# Swapping side chains in a minibinder for a siderophore reductase

The target is NADPH-dependent ferric siderophore reductase from Rhizobium.

Target sequence: MVATDFDWYLLVGDETALAAIGRRLEELPASAHALVVAEVAGPEEEQALESKARLTTLWLHRSAAPAGTTDQLDQALRGLTLPVGDGYVWIACETLIAKRLRAIMVDERQHPKAWIIAAAGYWKRGQADFHETHGD

Starting minibinder: QYLYLPFLQPRDGRPIRFTLQRADGSTTEYDLNDDNYDEADRAIEERAAANGGRVDLEVDGKPRSIQIPV

Co-folded model of the target and the binder:
């Protein structure tokens, strides 16, 4: 976790990341602006998100498309108007998609690499034990 | 800040077309460009204010939902 205060936080993911997104939102100070961009299958997969921060959420719906096969998250990150000031970016979705989204933020949007975390460990192509750790 | 307009910019920079149902039941179609994006963003904010911060849109035929602070 980066230890500095940021003016804004961008949290990007799919339905597998919503619980972790919610936990991060609980950690944000009231002075921050939080942006969530989340792709879910449809409206019934949306969740109420709450934060002390000023929160704006964009829900993208996959509809009939299979998970991991769309580029809606890519398009949103390319077009998103980012708030003024320093921002922290947290990306949590399928490993190859997360890598792609990080590249958009770094190479196209010129966001500092040190202020992006791509939590590519949420799931990988068929690795069922990807989330298991022996953390004590 | 105006976070709703960039939510579905085409990758090649083409204007985005979206349809907004206004509070009076009428529909307005926007072909977003540099001249009208402030107007379109304001219309989204007005709908959100009338609807608990939620706006449902159709953008290039794809459903989208925005939740903003009220």
């Amino acid at each position: 976790m980066v230890a500095t205060d940021f003016d804004w936080y961008l949290l990007v993911g799919d339905e597998t990341a919503l619980a972790a997104i919610g936990r991060r939102l609980e950690e944000l100070p009231a002075s921050a602006h939080a942006l969530v961009v989340a792709e879910v299958a449809g409206p019934e997969e949306e969740q109420a998100l709450e934060s002390k921060a000023r929160l704006t959420t964009l829900w993208l719906h996959r509809s009939a498309a299979p998970a991991g096969t769309t580029d809606q998250l890519d398009q949103a990150l390319r077009g998103l108007t980012l708030p003024v000031g320093d921002g922290y970016v947290w990306i949590a979705c399928e490993t190859l998609i997360a890598k792609r989204l990080r590249a958009i933020m770094v190479d196209e949007r010129q966001h500092p690499k040190a202020w992006i975390i791509a939590a590519a460990g949420y799931w990988k192509r068929g690795q069922a034990d990807f989330h298991e750790t022996h953390g004590d | 800040q105006y976070l709703y307009l960039p939510f579905l910019q085409p990758r090649d920079g083409r204007p985005i077309r979206f349809t907004l149902q206004r509070a009076d039941g009428s529909t307005t179609e926007y072909d977003l460009n540099d001249d009208n994006y402030d107007e379109a963003d304001r219309a989204i904010e007005e709908r959100a204010a009338a609807n608990g911060g939620r706006v449902d849109l159709e953008v290039d035929g794809k459903p989208r939902s925005i939740q903003i602070p009220v």

Every structure and every verdict on binding here is computed, not measured.

## Leu3Ile + Gln9His

Problem: Our baseline, the best design so far, is initially the starting binder, which has no reliable placement on the target. Which way does predicted affinity move with the loop swaps Leu3Ile + Gln9His?

Solution: Downward. This candidate cannot be placed reliably either, so no contacts explain the drop.

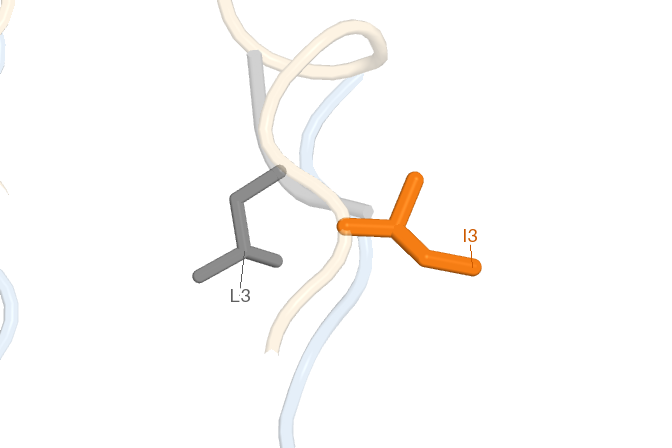
Leu3Ile, with the old binder overlaid on the new pose, shows the old side chain in gray and the new in orange, with no target residue (blue elsewhere) near enough to draw. In every panel, a dashed line is a polar contact in that particular model; some don't hold up in repeat predictions, and the text doesn't count them.

## Gln67Leu

Problem: Binder Gln67, in strand 4, has no dependable contacts to inspect. For Gln67Leu, what is the direction of any change in binding?

Solution: Downward: predicted binding deteriorates. The placement remains uncertain, and so does the cause.

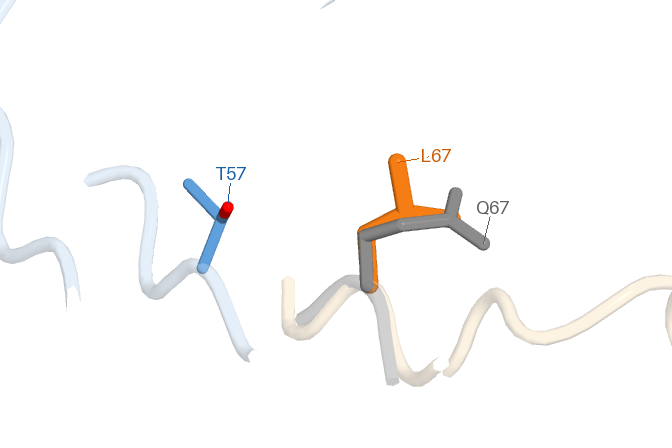
Gln67Leu appears beside target Thr57.

## Tyr4Arg + Lys62Gln

Problem: Binder Tyr4 lies in a loop and Lys62 in strand 4, both without known partners. Would Tyr4Arg + Lys62Gln bind less well than the baseline?

Solution: No, it is predicted to bind better, and becomes the baseline. A credible pose emerges, with Gln62 grazing target His61, Ser63 and Gln72, and Arg4 making no lasting contact. Such light contacts don't explain the gain, and neither swap can be credited alone.

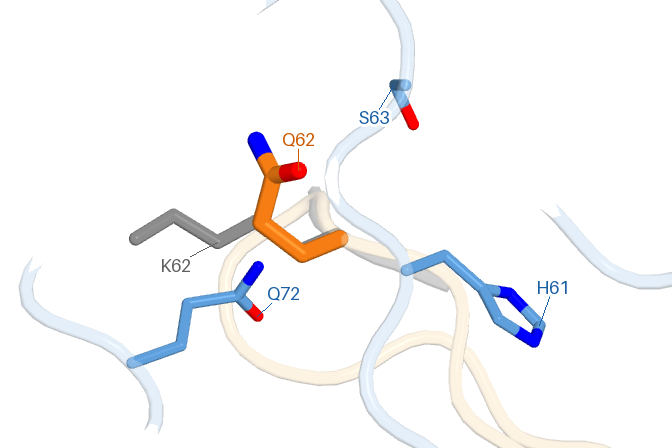
Lys62Gln is shown with target His61, Ser63 and Gln72.

## Phe7Ser

Problem: The binder's loop residue Phe7 rests against target Leu58. Is predicted binding gained or reduced with Phe7Ser?

Solution: Reduced, sharply, and the pose becomes unreliable. Small, polar serine probably cannot cover the nonpolar surface that the ring shields from water.

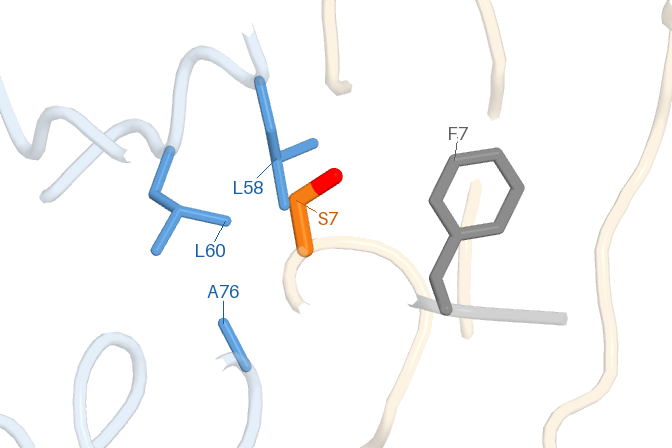
Phe7Ser is overlaid on the earlier pose, near target Leu58, Leu60 and Ala76.

## Arg11Gln

Problem: Arg11, in a binder loop, leans on target Gln75. Tell me if Arg11Gln compromises binding.

Solution: No, predicted binding is intact. Gln11 hydrogen-bonds to the backbone of target Gln75, perhaps trading one modest contact for another. The baseline keeps arginine.

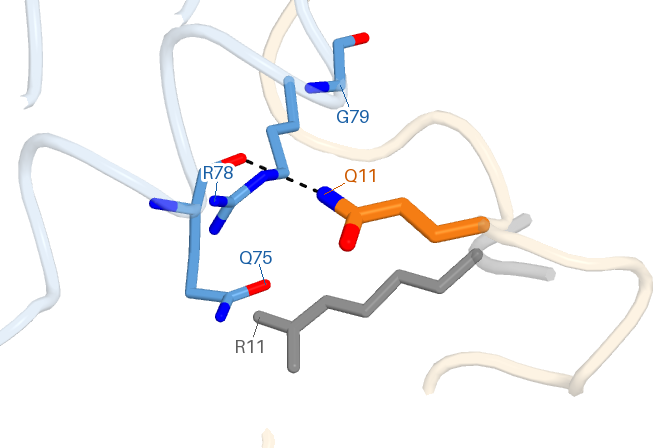
Arg11Gln appears with target Gln75, Arg78 and Gly79.

## Arg4Glu + Arg11Lys

Problem: Of these binder loop residues, Arg4 has no regular partner, while Arg11 meets target Gln75. Does the Arg4Glu + Arg11Lys candidate lose affinity?

Solution: Yes, much of the predicted affinity is lost, along with any trustworthy pose. Reversing a charge is chemically more drastic than exchanging arginine for lysine, but the pair leaves the cause unresolved.

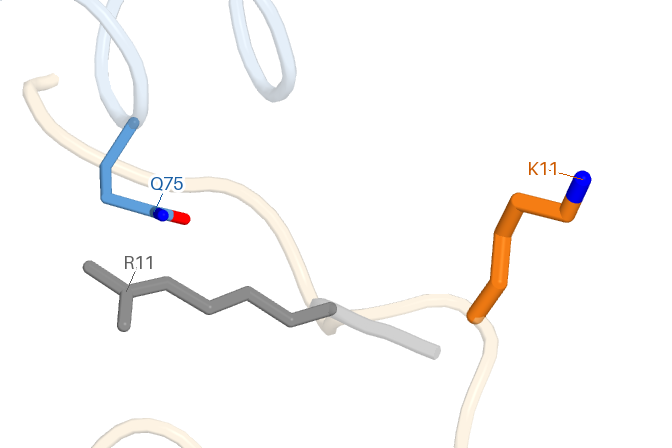
Arg11Lys is laid onto the earlier pose beside target Gln75.

## Tyr37Val + Arg64Trp

Problem: Binder Tyr37, in helix 1, makes no persistent target contact; Arg64, in strand 4, lies against target Leu60. Where does predicted affinity go with Tyr37Val + Arg64Trp?

Solution: Upward, and both swaps are kept. Trp64 covers target Leu58, Leu60 and Ala76 and hydrogen-bonds to Gln72. Binder Pro63 gains packing and a backbone hydrogen bond with target His61, and binder Tyr2 reaches target His33. A broad ring with an NH donor plausibly suits this nonpolar patch and its polar rim, though Val37, still without a partner, may contribute indirectly.

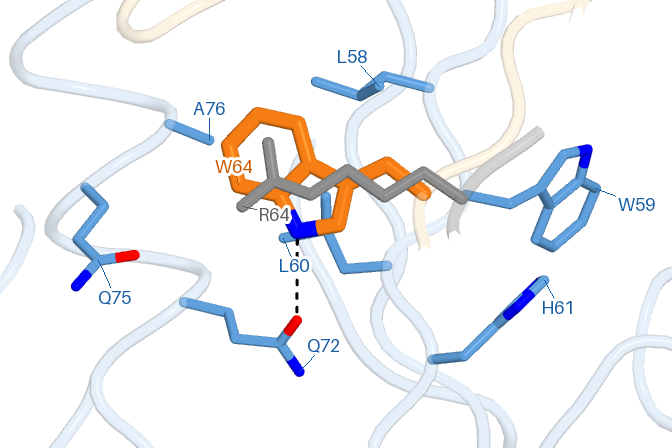
Arg64Trp is shown among target residues including Leu58, Leu60, Gln72 and Ala76.

## Ile66Leu

Problem: In binder strand 4, Ile66 only brushes target Thr56, Thr57 and Leu58. In which direction, if any, does Ile66Leu change binding?

Solution: Upward: modelled binding improves, giving a new baseline. Leu66 settles against target Leu58, although binder Ser65 stops packing against target Trp59. Branching farther from the backbone may give a closer fit.

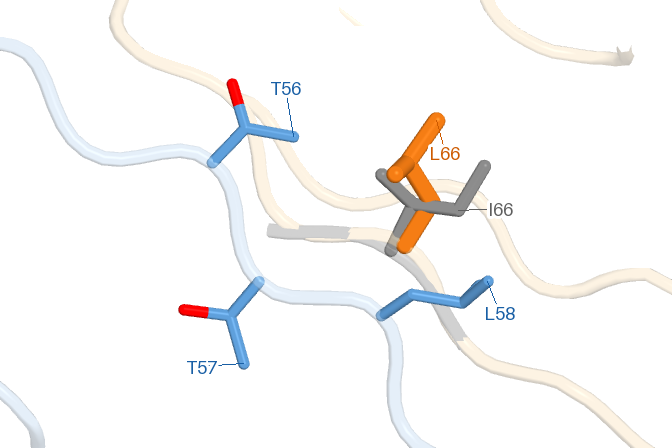
Ile66Leu appears with target Thr56, Thr57 and Leu58.

## Leu66Lys

Problem: That same leucine now sits against target Leu58. Would Leu66Lys bind less well than the baseline?

Solution: Yes, far less well in the prediction, with no dependable pose. The likely cost is putting a charge in nonpolar surroundings that accept both leucine and isoleucine.

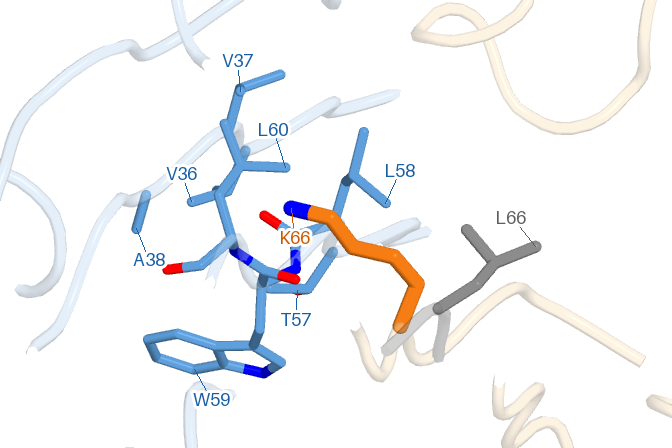
Leu66Lys is overlaid on the earlier pose, with target neighbours including Val36, Ala38, Leu58 and Leu60.

## Val59Leu + Gln62Ile

Problem: Binder Val59, in strand 3, has no stable target contact, and Gln62 skims target Gln72 and Gln75. Is predicted binding gained or reduced with Val59Leu + Gln62Ile?

Solution: Reduced. Both positions keep much the same contacts, and binder Arg11 even gains one with target Arg78. Isoleucine may suit the polar neighbours poorly, or Leu59 may disturb the fold; the contacts don't decide.

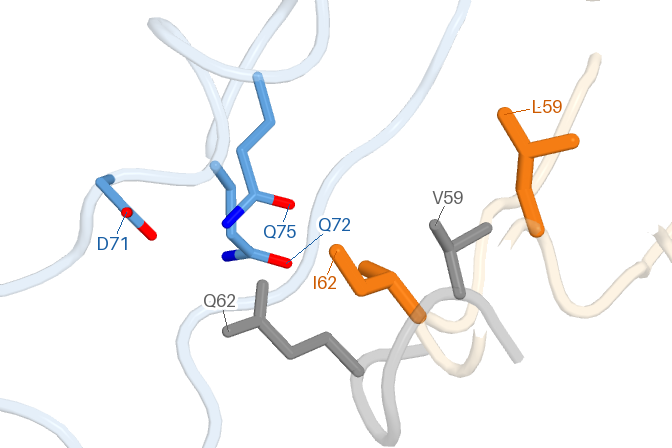
Gln62Ile and Val59Leu are shown with target Asp71, Gln72 and Gln75.

## Leu8Lys + Ser65Asp

Problem: Binder loop residue Leu8 grazes target Thr81, while Ser65, in strand 4, shares a backbone hydrogen bond with target Trp59. Tell me if Leu8Lys + Ser65Asp compromises binding.

Solution: Yes, predicted binding is severely compromised, and the placement becomes uncertain. Aspartate is a poor strand former and might repel target Glu46, but Lys8 could also be responsible.

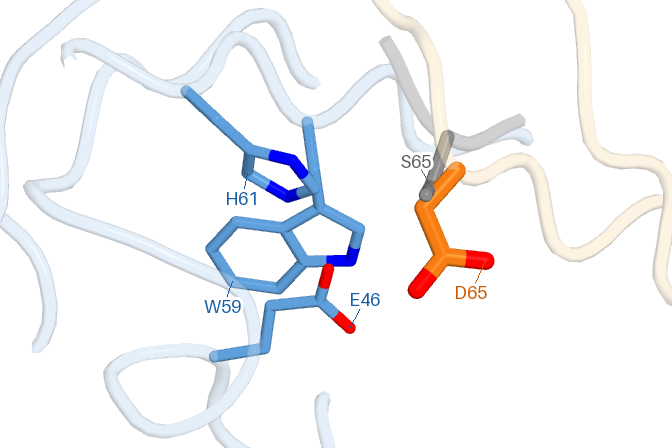
Ser65Asp is laid onto the earlier pose near target Glu46, Trp59 and His61.

## Tyr2His

Problem: Tyr2, in the binder's opening loop, lightly contacts target His33. Does the Tyr2His candidate lose affinity?

Solution: No, computed affinity is preserved. His2 hydrogen-bonds to target Arg54, apparently an even exchange. Tyrosine stays in the baseline.

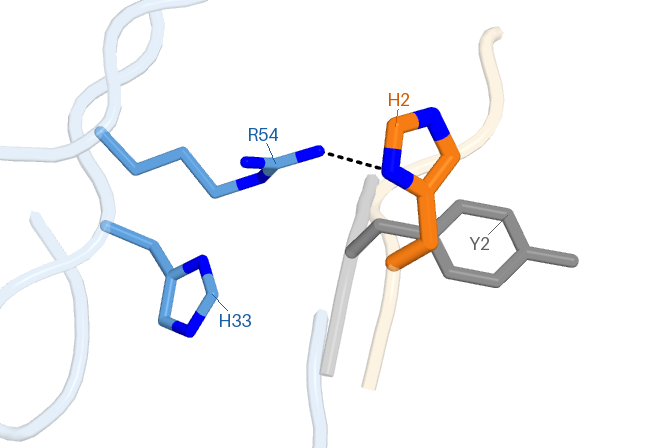
Tyr2His appears with target His33 and Arg54.

## Phe7Met

Problem: Binder loop residue Phe7 now rests on target Leu80. Which way does predicted affinity move with Phe7Met?

Solution: Nowhere much, so Phe7 remains. Met7 only skims target Gly79, Leu80 and Thr81, but binder Leu8, Arg11 and Ser65 gain packing against target Gly79, Arg78 and Trp59, respectively. Given serine's result, a sizeable nonpolar side chain seems to matter more here than a ring.

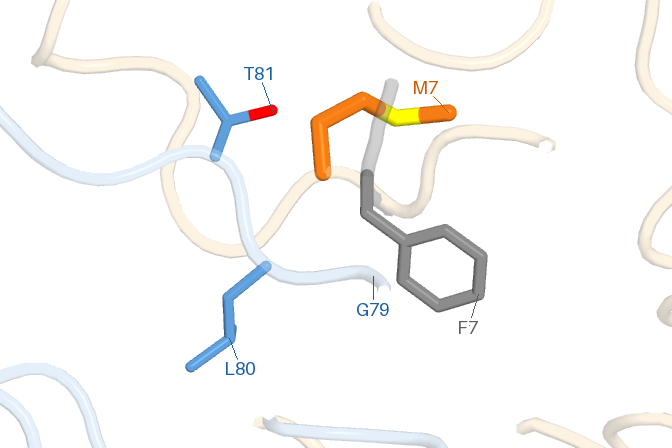
Phe7Met is shown beside target Gly79, Leu80 and Thr81.

## Gln9Glu + Pro69Ala

Problem: In the binder's loops, Gln9 lacks a steady partner and Pro69 lies against target Arg54 and Leu55. What is the direction of any binding change with Gln9Glu + Pro69Ala?

Solution: No real change is predicted, and neither swap is kept. Glu9 finds no partner, while Ala69 forms a backbone hydrogen bond with target Leu55, possibly offsetting the lost packing.

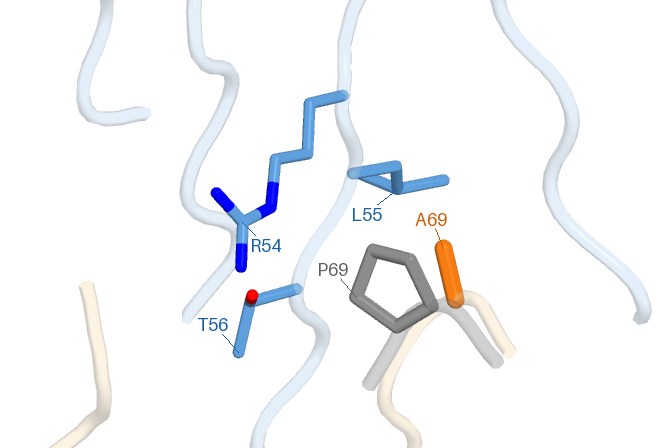
Pro69Ala appears with target Arg54, Leu55 and Thr56.

## Ser65Pro

Problem: Binder Ser65 ties strand 4 to target Trp59, backbone to backbone. Would Ser65Pro bind less well than the baseline?

Solution: Yes, it is expected to bind far less well. Pro65 retains a backbone bond and adds packing against target Trp59, so the contacts don't explain the loss. Proline lacks an amide hydrogen and restricts the backbone, which probably impairs strand pairing.

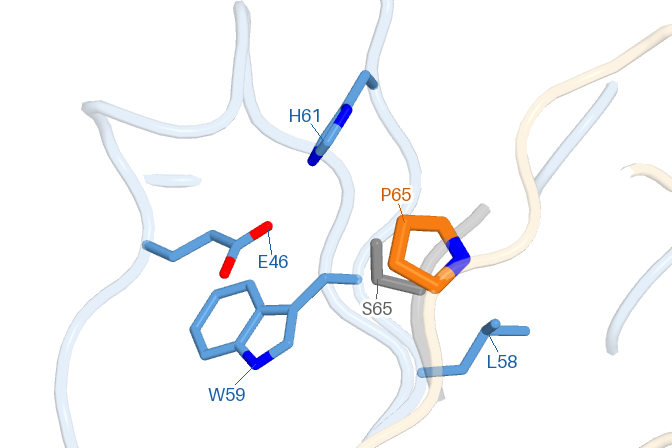
Ser65Pro is shown with target Glu46, Leu58, Trp59 and His61.

## Gln9Asn

Problem: Binder loop residue Gln9 still has no consistent target contact. Is predicted binding gained or reduced when Gln9Asn shortens it by one carbon?

Solution: Gained, and this candidate becomes the baseline. Asn9 merely brushes target Gln75, but the pose shifts. Binder Tyr2 and Arg4 form backbone hydrogen bonds with target Thr81 and Gly79, respectively, and binder Pro6 meets target Arg78. Asparagine may favor a loop shape that allows this pairing.

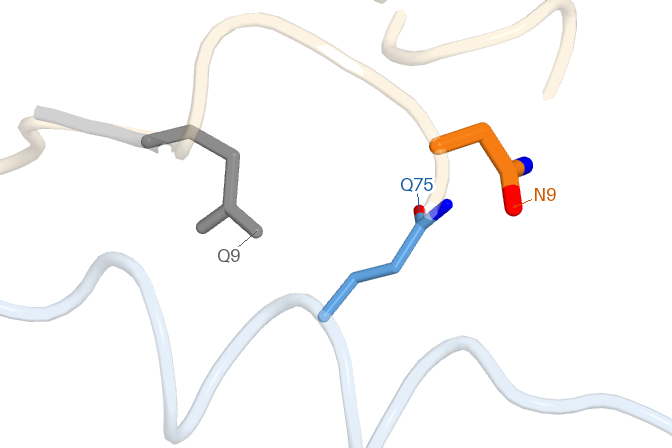
Gln9Asn appears near target Gln75, with the old binder overlaid on the new pose.

## Leu3Val

Problem: In that binder loop, Leu3 presses against target Leu80. Tell me if Leu3Val compromises binding.

Solution: Yes, predicted binding suffers. Val3 contacts target Leu35, Leu80 and Pro83, and binder Arg4 meets target Thr81. However, the backbone bonds of binder Tyr2 and Arg4 vanish, as does Pro6's packing. The added contacts seem not to repay the disrupted pairing.

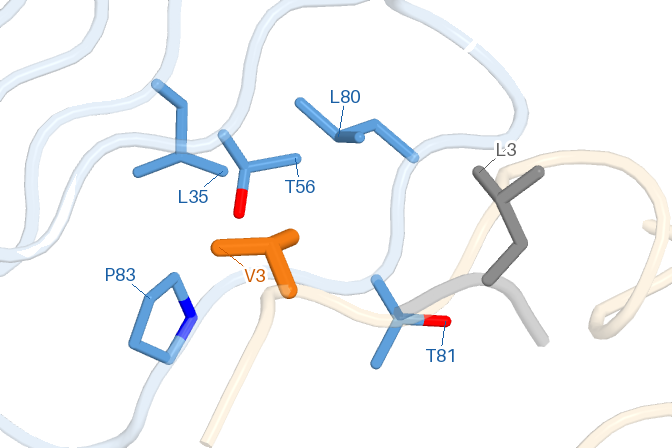
Leu3Val, with the old binder laid onto the new pose, is shown among target residues including Leu35, Leu80 and Pro83.

## Phe18Leu

Problem: Phe18, in binder strand 1, has no sustained contact with the target. Does the Phe18Leu candidate lose affinity?

Solution: No, it gains predicted affinity, and the swap is kept. Leu18 has no regular target partner either, so contacts offer no explanation; altered packing within the binder is one possibility.

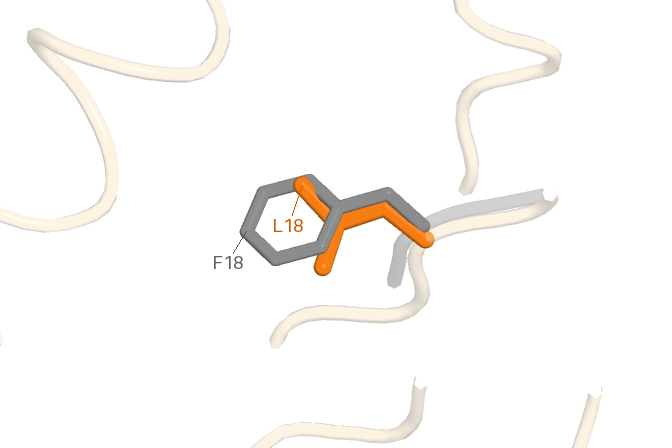
Phe18Leu is shown with no target residue close enough to draw.

## What does this target want from a binder?

The best design carries Tyr4Arg + Gln9Asn + Phe18Leu + Tyr37Val + Lys62Gln + Arg64Trp + Ile66Leu. It has a confidently modelled interface and is predicted to bind far better than the start.

Final sequence: QYLRLPFLNPRDGRPIRLTLQRADGSTTEYDLNDDNVDEADRAIEERAAANGGRVDLEVDGQPWSLQIPV

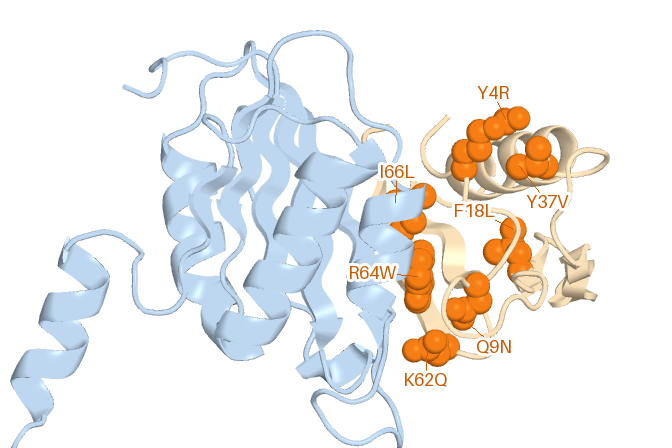
The final complex shows the target in pale blue and the binder in pale orange, with side chains changed from the start as orange spheres.

The predictions favor strand pairing, with binder Pro63, Ser65 and Gln67 bonded through their backbones to target His61, Trp59 and Thr57. Between them, they favor a large aromatic at binder position 64, over target Leu58, Leu60 and Ala76, and leucine at 66, although the tryptophan is never tested apart from Val37.

They also favor an opening loop paired with target Gly79 and Thr81, with leucine at binder position 3, asparagine at 9 and a bulky nonpolar residue at 7, even though Phe7 is not among the final contacts. Polar partners complete the interface: binder Arg11 and Arg54 form salt bridges with target Asp71 and Glu46, respectively, and binder Asp60 hydrogen-bonds to target Gln75.

In the binder, the predictions disfavor lysine at 66, proline at 65, serine at 7 and valine at 3. Extra side-chain contacts appear to be a poor trade when they cost backbone pairing.